Researcher: The target is a MobA-like NTP transferase domain-containing protein from Clostridium: MLIKKTAIILCGGKSSKGYKNKAFLRIGEKNFLDIIIEKISNFDEIIISCSNKKIFSNYSGISKIVEDDIQDIGPISGMYKSLNESRNSKVLMLSSDMPLVREEYIKKLGIYEFDEDALITFTNGSSQPLCGVYDKKVNNIIRSLIENKNYSVKELLKYISVRYIFPKESTFFRDVNNLEDYIDICSKSMQMKEIRNNSCFIVR

The starting binder is this nanobody: QVQLQESGGGLVQAGGSLRLSCAASGSVSRLAWNTWYRQAPGKQREWVATMLARGQKLYASSVEGRFTLSRDNAKNTVYLQMNSLKPEDTAVYYCNLDQDGKDYWGQGTQVTVSS

Predicted complex (target, then binder):
Amino acid sequence: MLIKKTAIILCGGKSSKGYKNKAFLRIGEKNFLDIIIEKISNFDEIIISCSNKKIFSNYSGISKIVEDDIQDIGPISGMYKSLNESRNSKVLMLSSDMPLVREEYIKKLGIYEFDEDALITFTNGSSQPLCGVYDKKVNNIIRSLIENKNYSVKELLKYISVRYIFPKESTFFRDVNNLEDYIDICSKSMQMKEIRNNSCFIVR
Amino acid sequence: QVQLQESGGGLVQAGGSLRLSCAASGSVSRLAWNTWYRQAPGKQREWVATMLARGQKLYASSVEGRFTLSRDNAKNTVYLQMNSLKPEDTAVYYCNLDQDGKDYWGQGTQVTVSS
């Protein structure tokens, strides 16, 4: 293991077709979850956070599956429960909705040393709280937010010390909800060499 | 609730300076983030700079070193000092306040930099 951190993948949403988890949407021959797992294979621990562990059972050999049974409060609940299960104090947090985040960037997050409570991606005026590294002790603040019915992960960042990191291109940090989003991202970034390793393709 | 008023825009020659103000009225959280965006005709809105709750200041690479954020908490006002202005800085500048999960926007102020 080259990276002594835990990586958590938050797998919470349904597809735009409404019946399947978005983590299983496909880009070419691979689903989003498989794409992301390949990019984090050098992390010491991999956790899949989900609302139904049975549909992720095939991943139990390579990851711990953490089921979050709290409904309708968004990703903050999955963060809370999965951080408690982490064996490492520094934890990469990724959304399954961002399968295009580049592997070299994820490795940069994984090896970056920081003293703040979190290292968070910032692109085009927006924080990306589900693309960053947290110290698991932030869970004390997450618990307080949930208890006060504040379910915003972005609001968490206002209560902790954060180091912001700036990737050069913001297009790889967009949510991907369907094939049309994927095509739109690829066409707007239109430096095909820049995105070839992210399985970008044009569908006719 | 919260209303934002930008001011300080105008016409200036290249190399000149302007200071934009974003004054907030109403209930402003100490945890609010203030962001400046700009939009030139026919272009997409572009992030310029963000003042975070803890006073950290983030800048787009195109303005870093030339633009400086500051805040007057007594007046609930954030300032954008713009130095070494270039014609490419010509745009309508918009102030945004992010608090309690809501975005508030000002009406914008025009900045025009002549060559």

How does it sit?

Modeller: Every structure and binding effect here is a computed prediction, with nothing measured. Numbering runs sequentially along each chain. The binder's L31, W33 and D98 meet a target helix carrying K154, K158 and Y159. Its W47, L52 and L58 cover a target aromatic patch of F122, Y164 and F166.

Researcher: In CDR1, L31 rests on the target's K158 and Y159, and W33 on S127, K154, L157 and K158. Any binding penalty from L31W+W33A?

Modeller: Yes, a large predicted penalty, with no reliable pose. Added bulk at 31 or lost packing at 33 could be responsible.

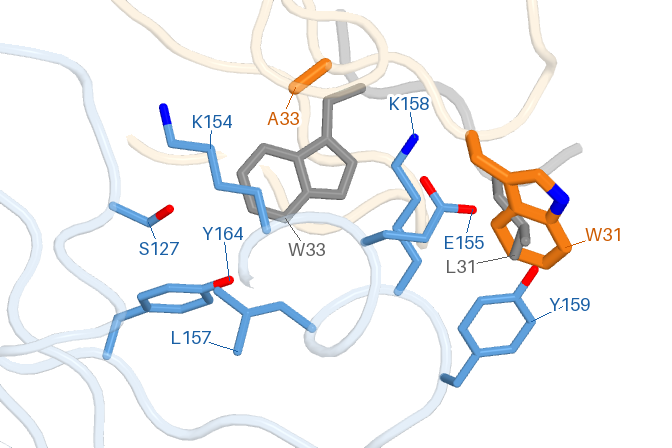
L31W+W33A near the target's K154, K158 and Y159, with old side chains gray, new ones orange and target residues blue. In every panel, a dashed line is a polar contact in that particular model; the description keeps to bonds found in a majority of the models.

Researcher: Tell me whether L31R+G101Y affects binding. L31 lies against the target helix, and G101 in CDR3 grazes the target's E155.

Modeller: It seems to: predicted binding weakens sharply, and placement becomes uncertain. Arginine might repel the target's K158, or tyrosine might crowd the loop.

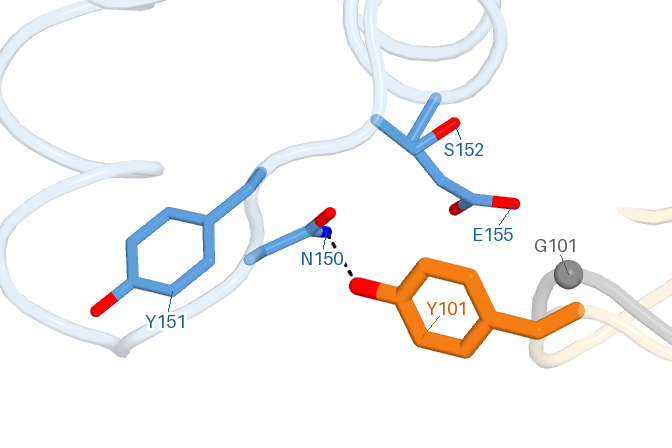
G101Y near the target's S152 and E155.

Researcher: R54 in CDR2 hydrogen-bonds to the target backbone at Y159 and I160. D98 in CDR3 salt-bridges the target's K154 and K158 and bonds to K158's backbone. Is R54Q+D98E likely to hurt?

Modeller: No, it should help, and it becomes the baseline. Q54 bonds to K158's backbone, and E98 keeps only the K158 salt bridge, while W33 loses K154. Removing a positive charge near the lysines may help, but the two effects are inseparable.

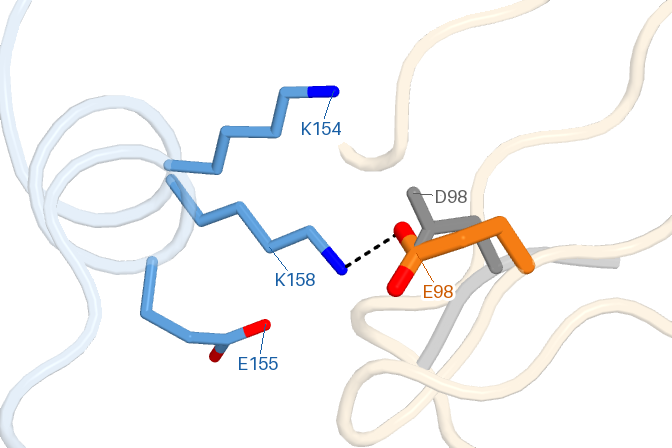
D98E beside the target's K154, E155 and K158.

Researcher: W33 still leans on the target's K158. Is W33E likely to be harmful?

Modeller: Yes, likely very harmful; no dependable pose emerges. Glutamate could complement lysine, but in this baseline that apparently cannot replace the ring's packing.

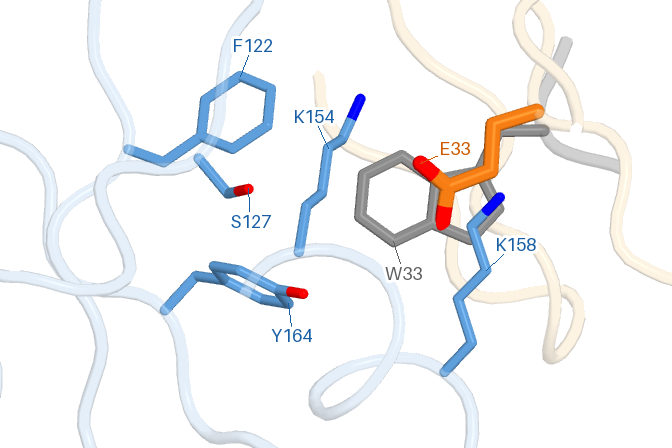
W33E near the target's S127, K154 and K158.

Researcher: D100 in CDR3 brushes the target's E155. Any penalty from D100R?

Modeller: None predicted, and no bonus, so the baseline stays. R100 only skims the target's E155 and K158, probably too peripheral for charge reversal to matter.

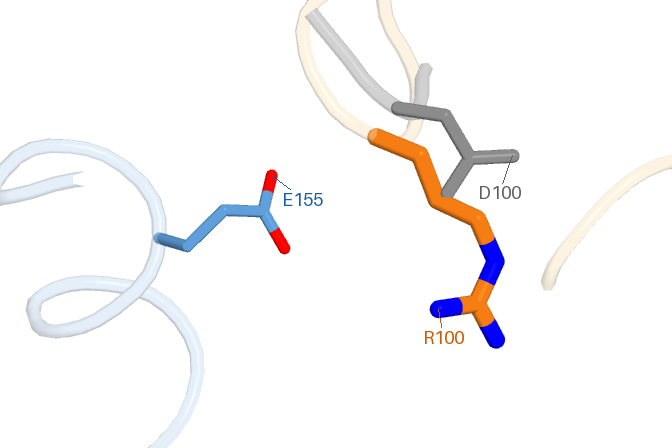
D100R beside the target's E155.

Researcher: E98 pairs with the target's K158, while D100 has just that light contact. Does E98Y+D100R affect binding?

Modeller: It seems to: predicted binding falls steeply, without a trustworthy pose. Since D100R alone is neutral, losing E98's salt bridge is the likelier cause.

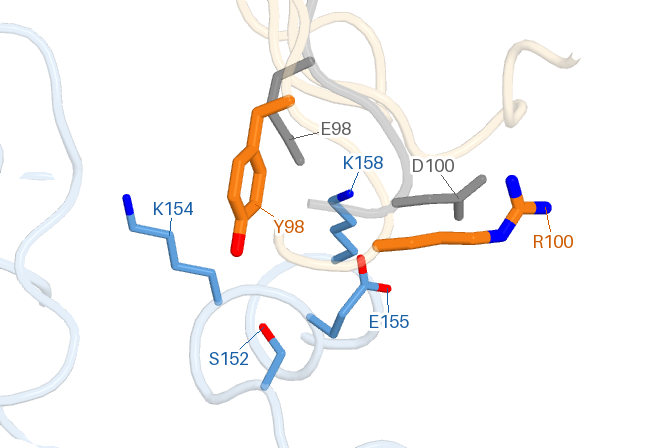
E98Y+D100R near the target's K154, E155 and K158.

Researcher: L58 in CDR2 sits against the target's F122, Y164 and F166. Would L58Y hurt the interaction?

Modeller: Yes, it likely hurts badly, leaving the pose unresolved. The patch may have no room or partner for a hydroxyl.

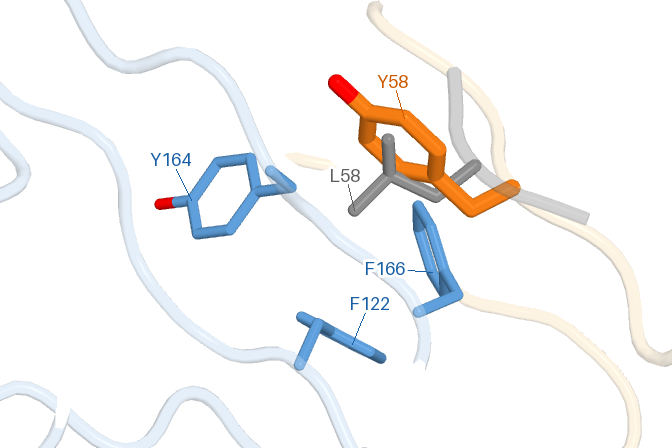
L58Y at the target's F122, Y164 and F166.

Researcher: Q56 in CDR2 only grazes the target's V162 and Y164. Is Q56A likely to be harmful?

Modeller: Yes, likely very harmful, with no convincing pose. Such faint contacts don't explain the loss.

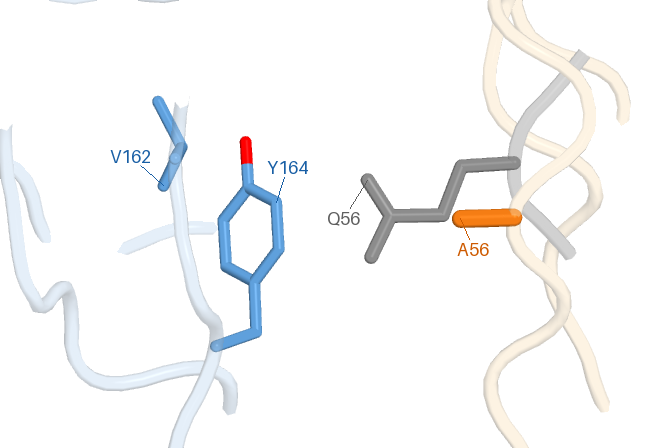
Q56A near the target's V162 and Y164.

Researcher: L52 in CDR2 contacts the target's Y164, and L58 all three aromatics. Any penalty from L52I+L58I?

Modeller: Yes, a heavy predicted one, and the mutant finds no reliable placement. Isoleucine is equally hydrophobic but branches nearer the backbone, so shape may matter at either site.

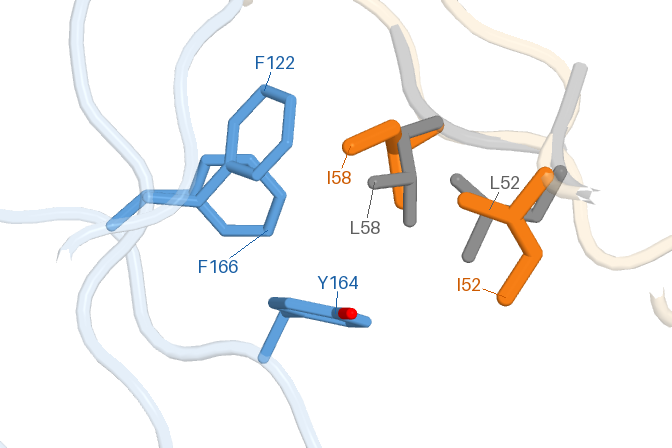
L52I+L58I, laid onto the baseline's pose, by the target's F122, Y164 and F166.

Researcher: Tell me whether L58F, at those same three target rings, affects binding.

Modeller: It seems to: predicted binding improves, and this becomes the baseline. F58 packs against Y164 and F166. A ring plausibly suits these neighbours, provided it lacks tyrosine's hydroxyl.

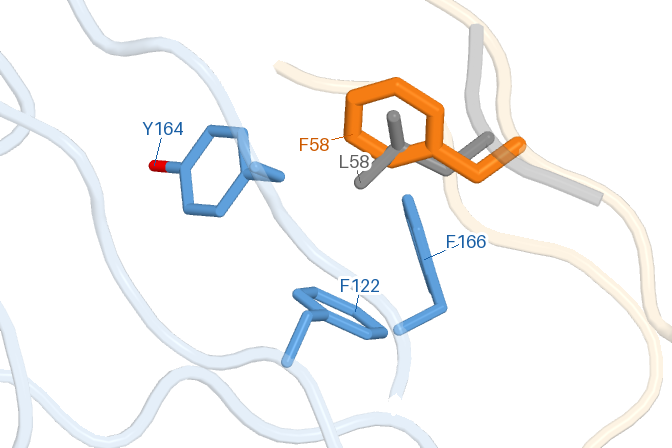
L58F at the target's F122, Y164 and F166.

Researcher: W33 now touches the target's S127 and K158, and nearby T35 brushes its G125. Is W33E+T35A likely to hurt?

Modeller: No, it should help greatly, and both mutations carry forward. E33 lies against K158, while A35 has no persistent contact. The binder's Y37 and T50 gain hydrogen bonds to the target backbone at N124 and G125, respectively, and its A53 meets K158. Smaller side chains may let the surfaces settle closer. W33E alone fares badly on the earlier baseline, so it appears to need A35, F58 or both.

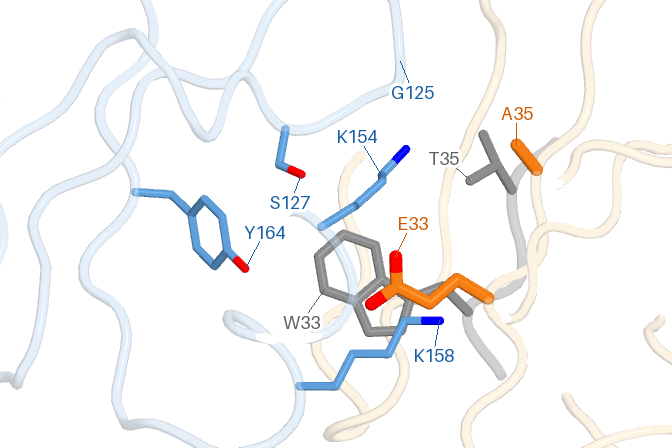
W33E+T35A near the target's G125, S127 and K158.

Researcher: F58 now reaches the target's F122 as well as Y164 and F166. Is reverting with F58L likely to be harmful?

Modeller: Yes, likely very harmful, and the pose becomes uncertain. This arrangement seems to depend on the ring's broader surface.

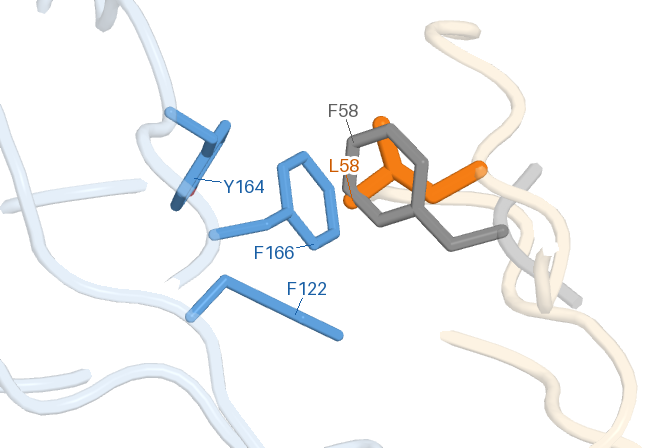
F58L at the target's F122, Y164 and F166.

Researcher: Besides F58 on the patch, D100 now makes a backbone hydrogen bond with the target's E155. Any penalty from F58K+D100S?

Modeller: Yes, a large one is expected. S100 keeps that bond, while K58 touches the target's F122 and F166 but loses Y164. A charge among those rings is the likelier problem.

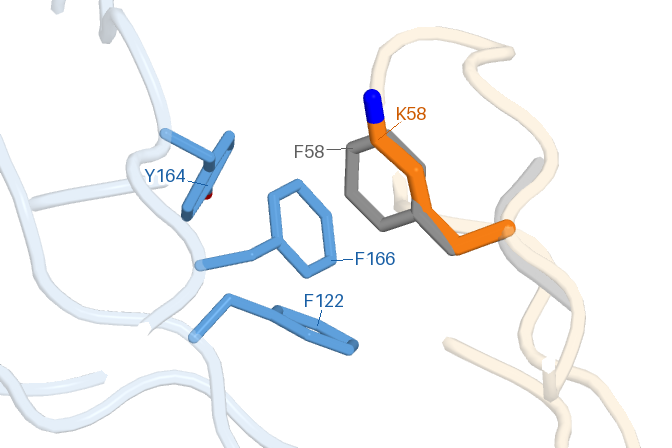
F58K at the target's F122, Y164 and F166.

Researcher: E33 rests on the target's K158. Does E33N affect binding?

Modeller: It doesn't appear to in the prediction, so E33 stays. N33 barely reaches K158, while the binder's Q54 gains packing there. Negative charge at 33 seems dispensable.

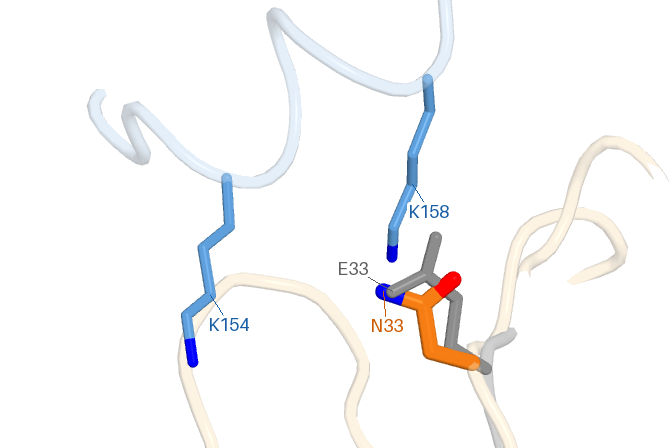
E33N near the target's K154 and K158.

Researcher: L52 still contacts the target's Y164. Would L52Q hurt the interaction?

Modeller: Yes, it likely hurts severely, with no credible pose. A polar amide probably covers that ring less well than leucine.

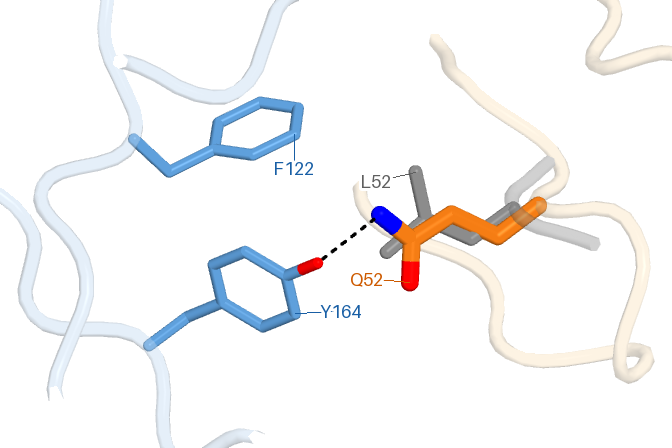
L52Q near the target's F122 and Y164.

Researcher: With F58 on the target's aromatics and D100 bonded to its E155, is F58L+D100R likely to be harmful?

Modeller: Yes, likely very harmful. L58 touches all three rings, but R100 loses the E155 bond. The binder's Y37 and T50 lose their bonds too, and E98 loses packing on the target's K154. F58L alone is similarly costly, so it could account for this.

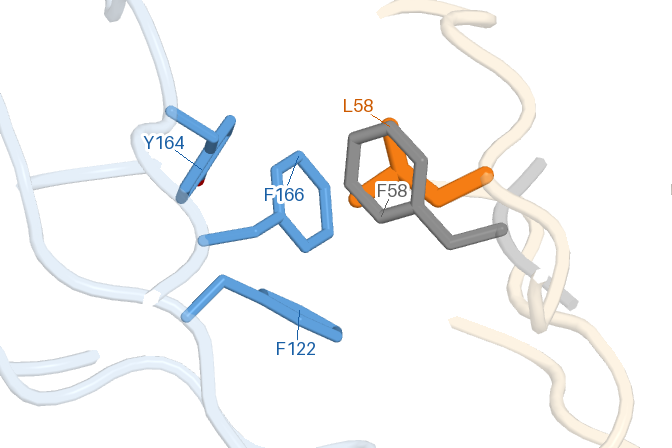
F58L among the target's F122, Y164 and F166.

Researcher: G101 skims the target's S152 and E155, and F58 covers the patch. Any penalty from F58L+G101T?

Modeller: Yes, a steep predicted penalty, without a settled pose. Losing the ring could suffice, so threonine's own effect is unclear.

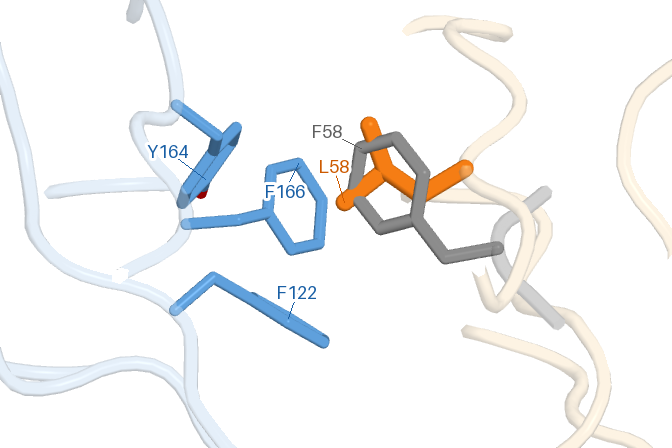
F58L facing the target's F122, Y164 and F166.

Researcher: Which design comes out best overall?

Modeller: W33E+T35A+R54Q+L58F+D98E, predicted to bind far better than the start, with a confidently modelled interface: QVQLQESGGGLVQAGGSLRLSCAASGSVSRLAENAWYRQAPGKQREWVATMLAQGQKFYASSVEGRFTLSRDNAKNTVYLQMNSLKPEDTAVYYCNLEQDGKDYWGQGTQVTVSS

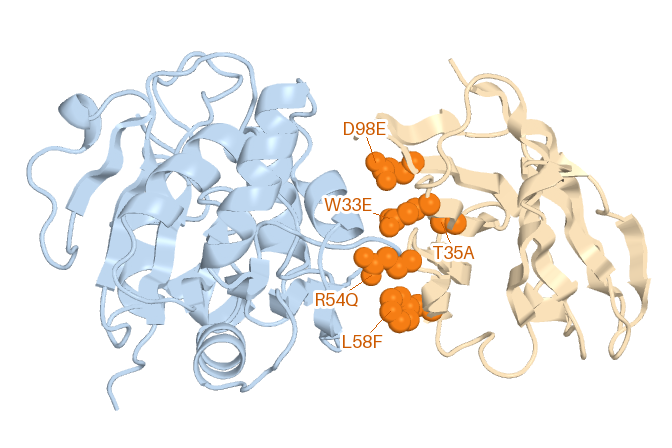
The final complex, target pale blue and binder pale orange, with side chains that differ from the start as orange spheres.

Researcher: What does this target want from a binder?

Modeller: The predictions favor hydrophobic cover for its F122, Y164 and F166: phenylalanine at binder position 58 and leucine at 52, alongside W47. At the target's K158, they favor leucine at 31, glutamate at 98 and glutamine at 54, though none is tested alone. With A35 and F58 present, glutamate or asparagine suits 33, and the favored arrangement has Y37 and T50 bonding to the target's loop backbone.

Binder position 100 looks comparatively tolerant. The predictions favor keeping Q56 and avoiding tyrosine or a return to leucine at 58, glutamine at 52, and W33E without its accompanying changes. Paired mutants also cast doubt on lysine at 58, isoleucine at 52 or 58, and losing the acid at 98.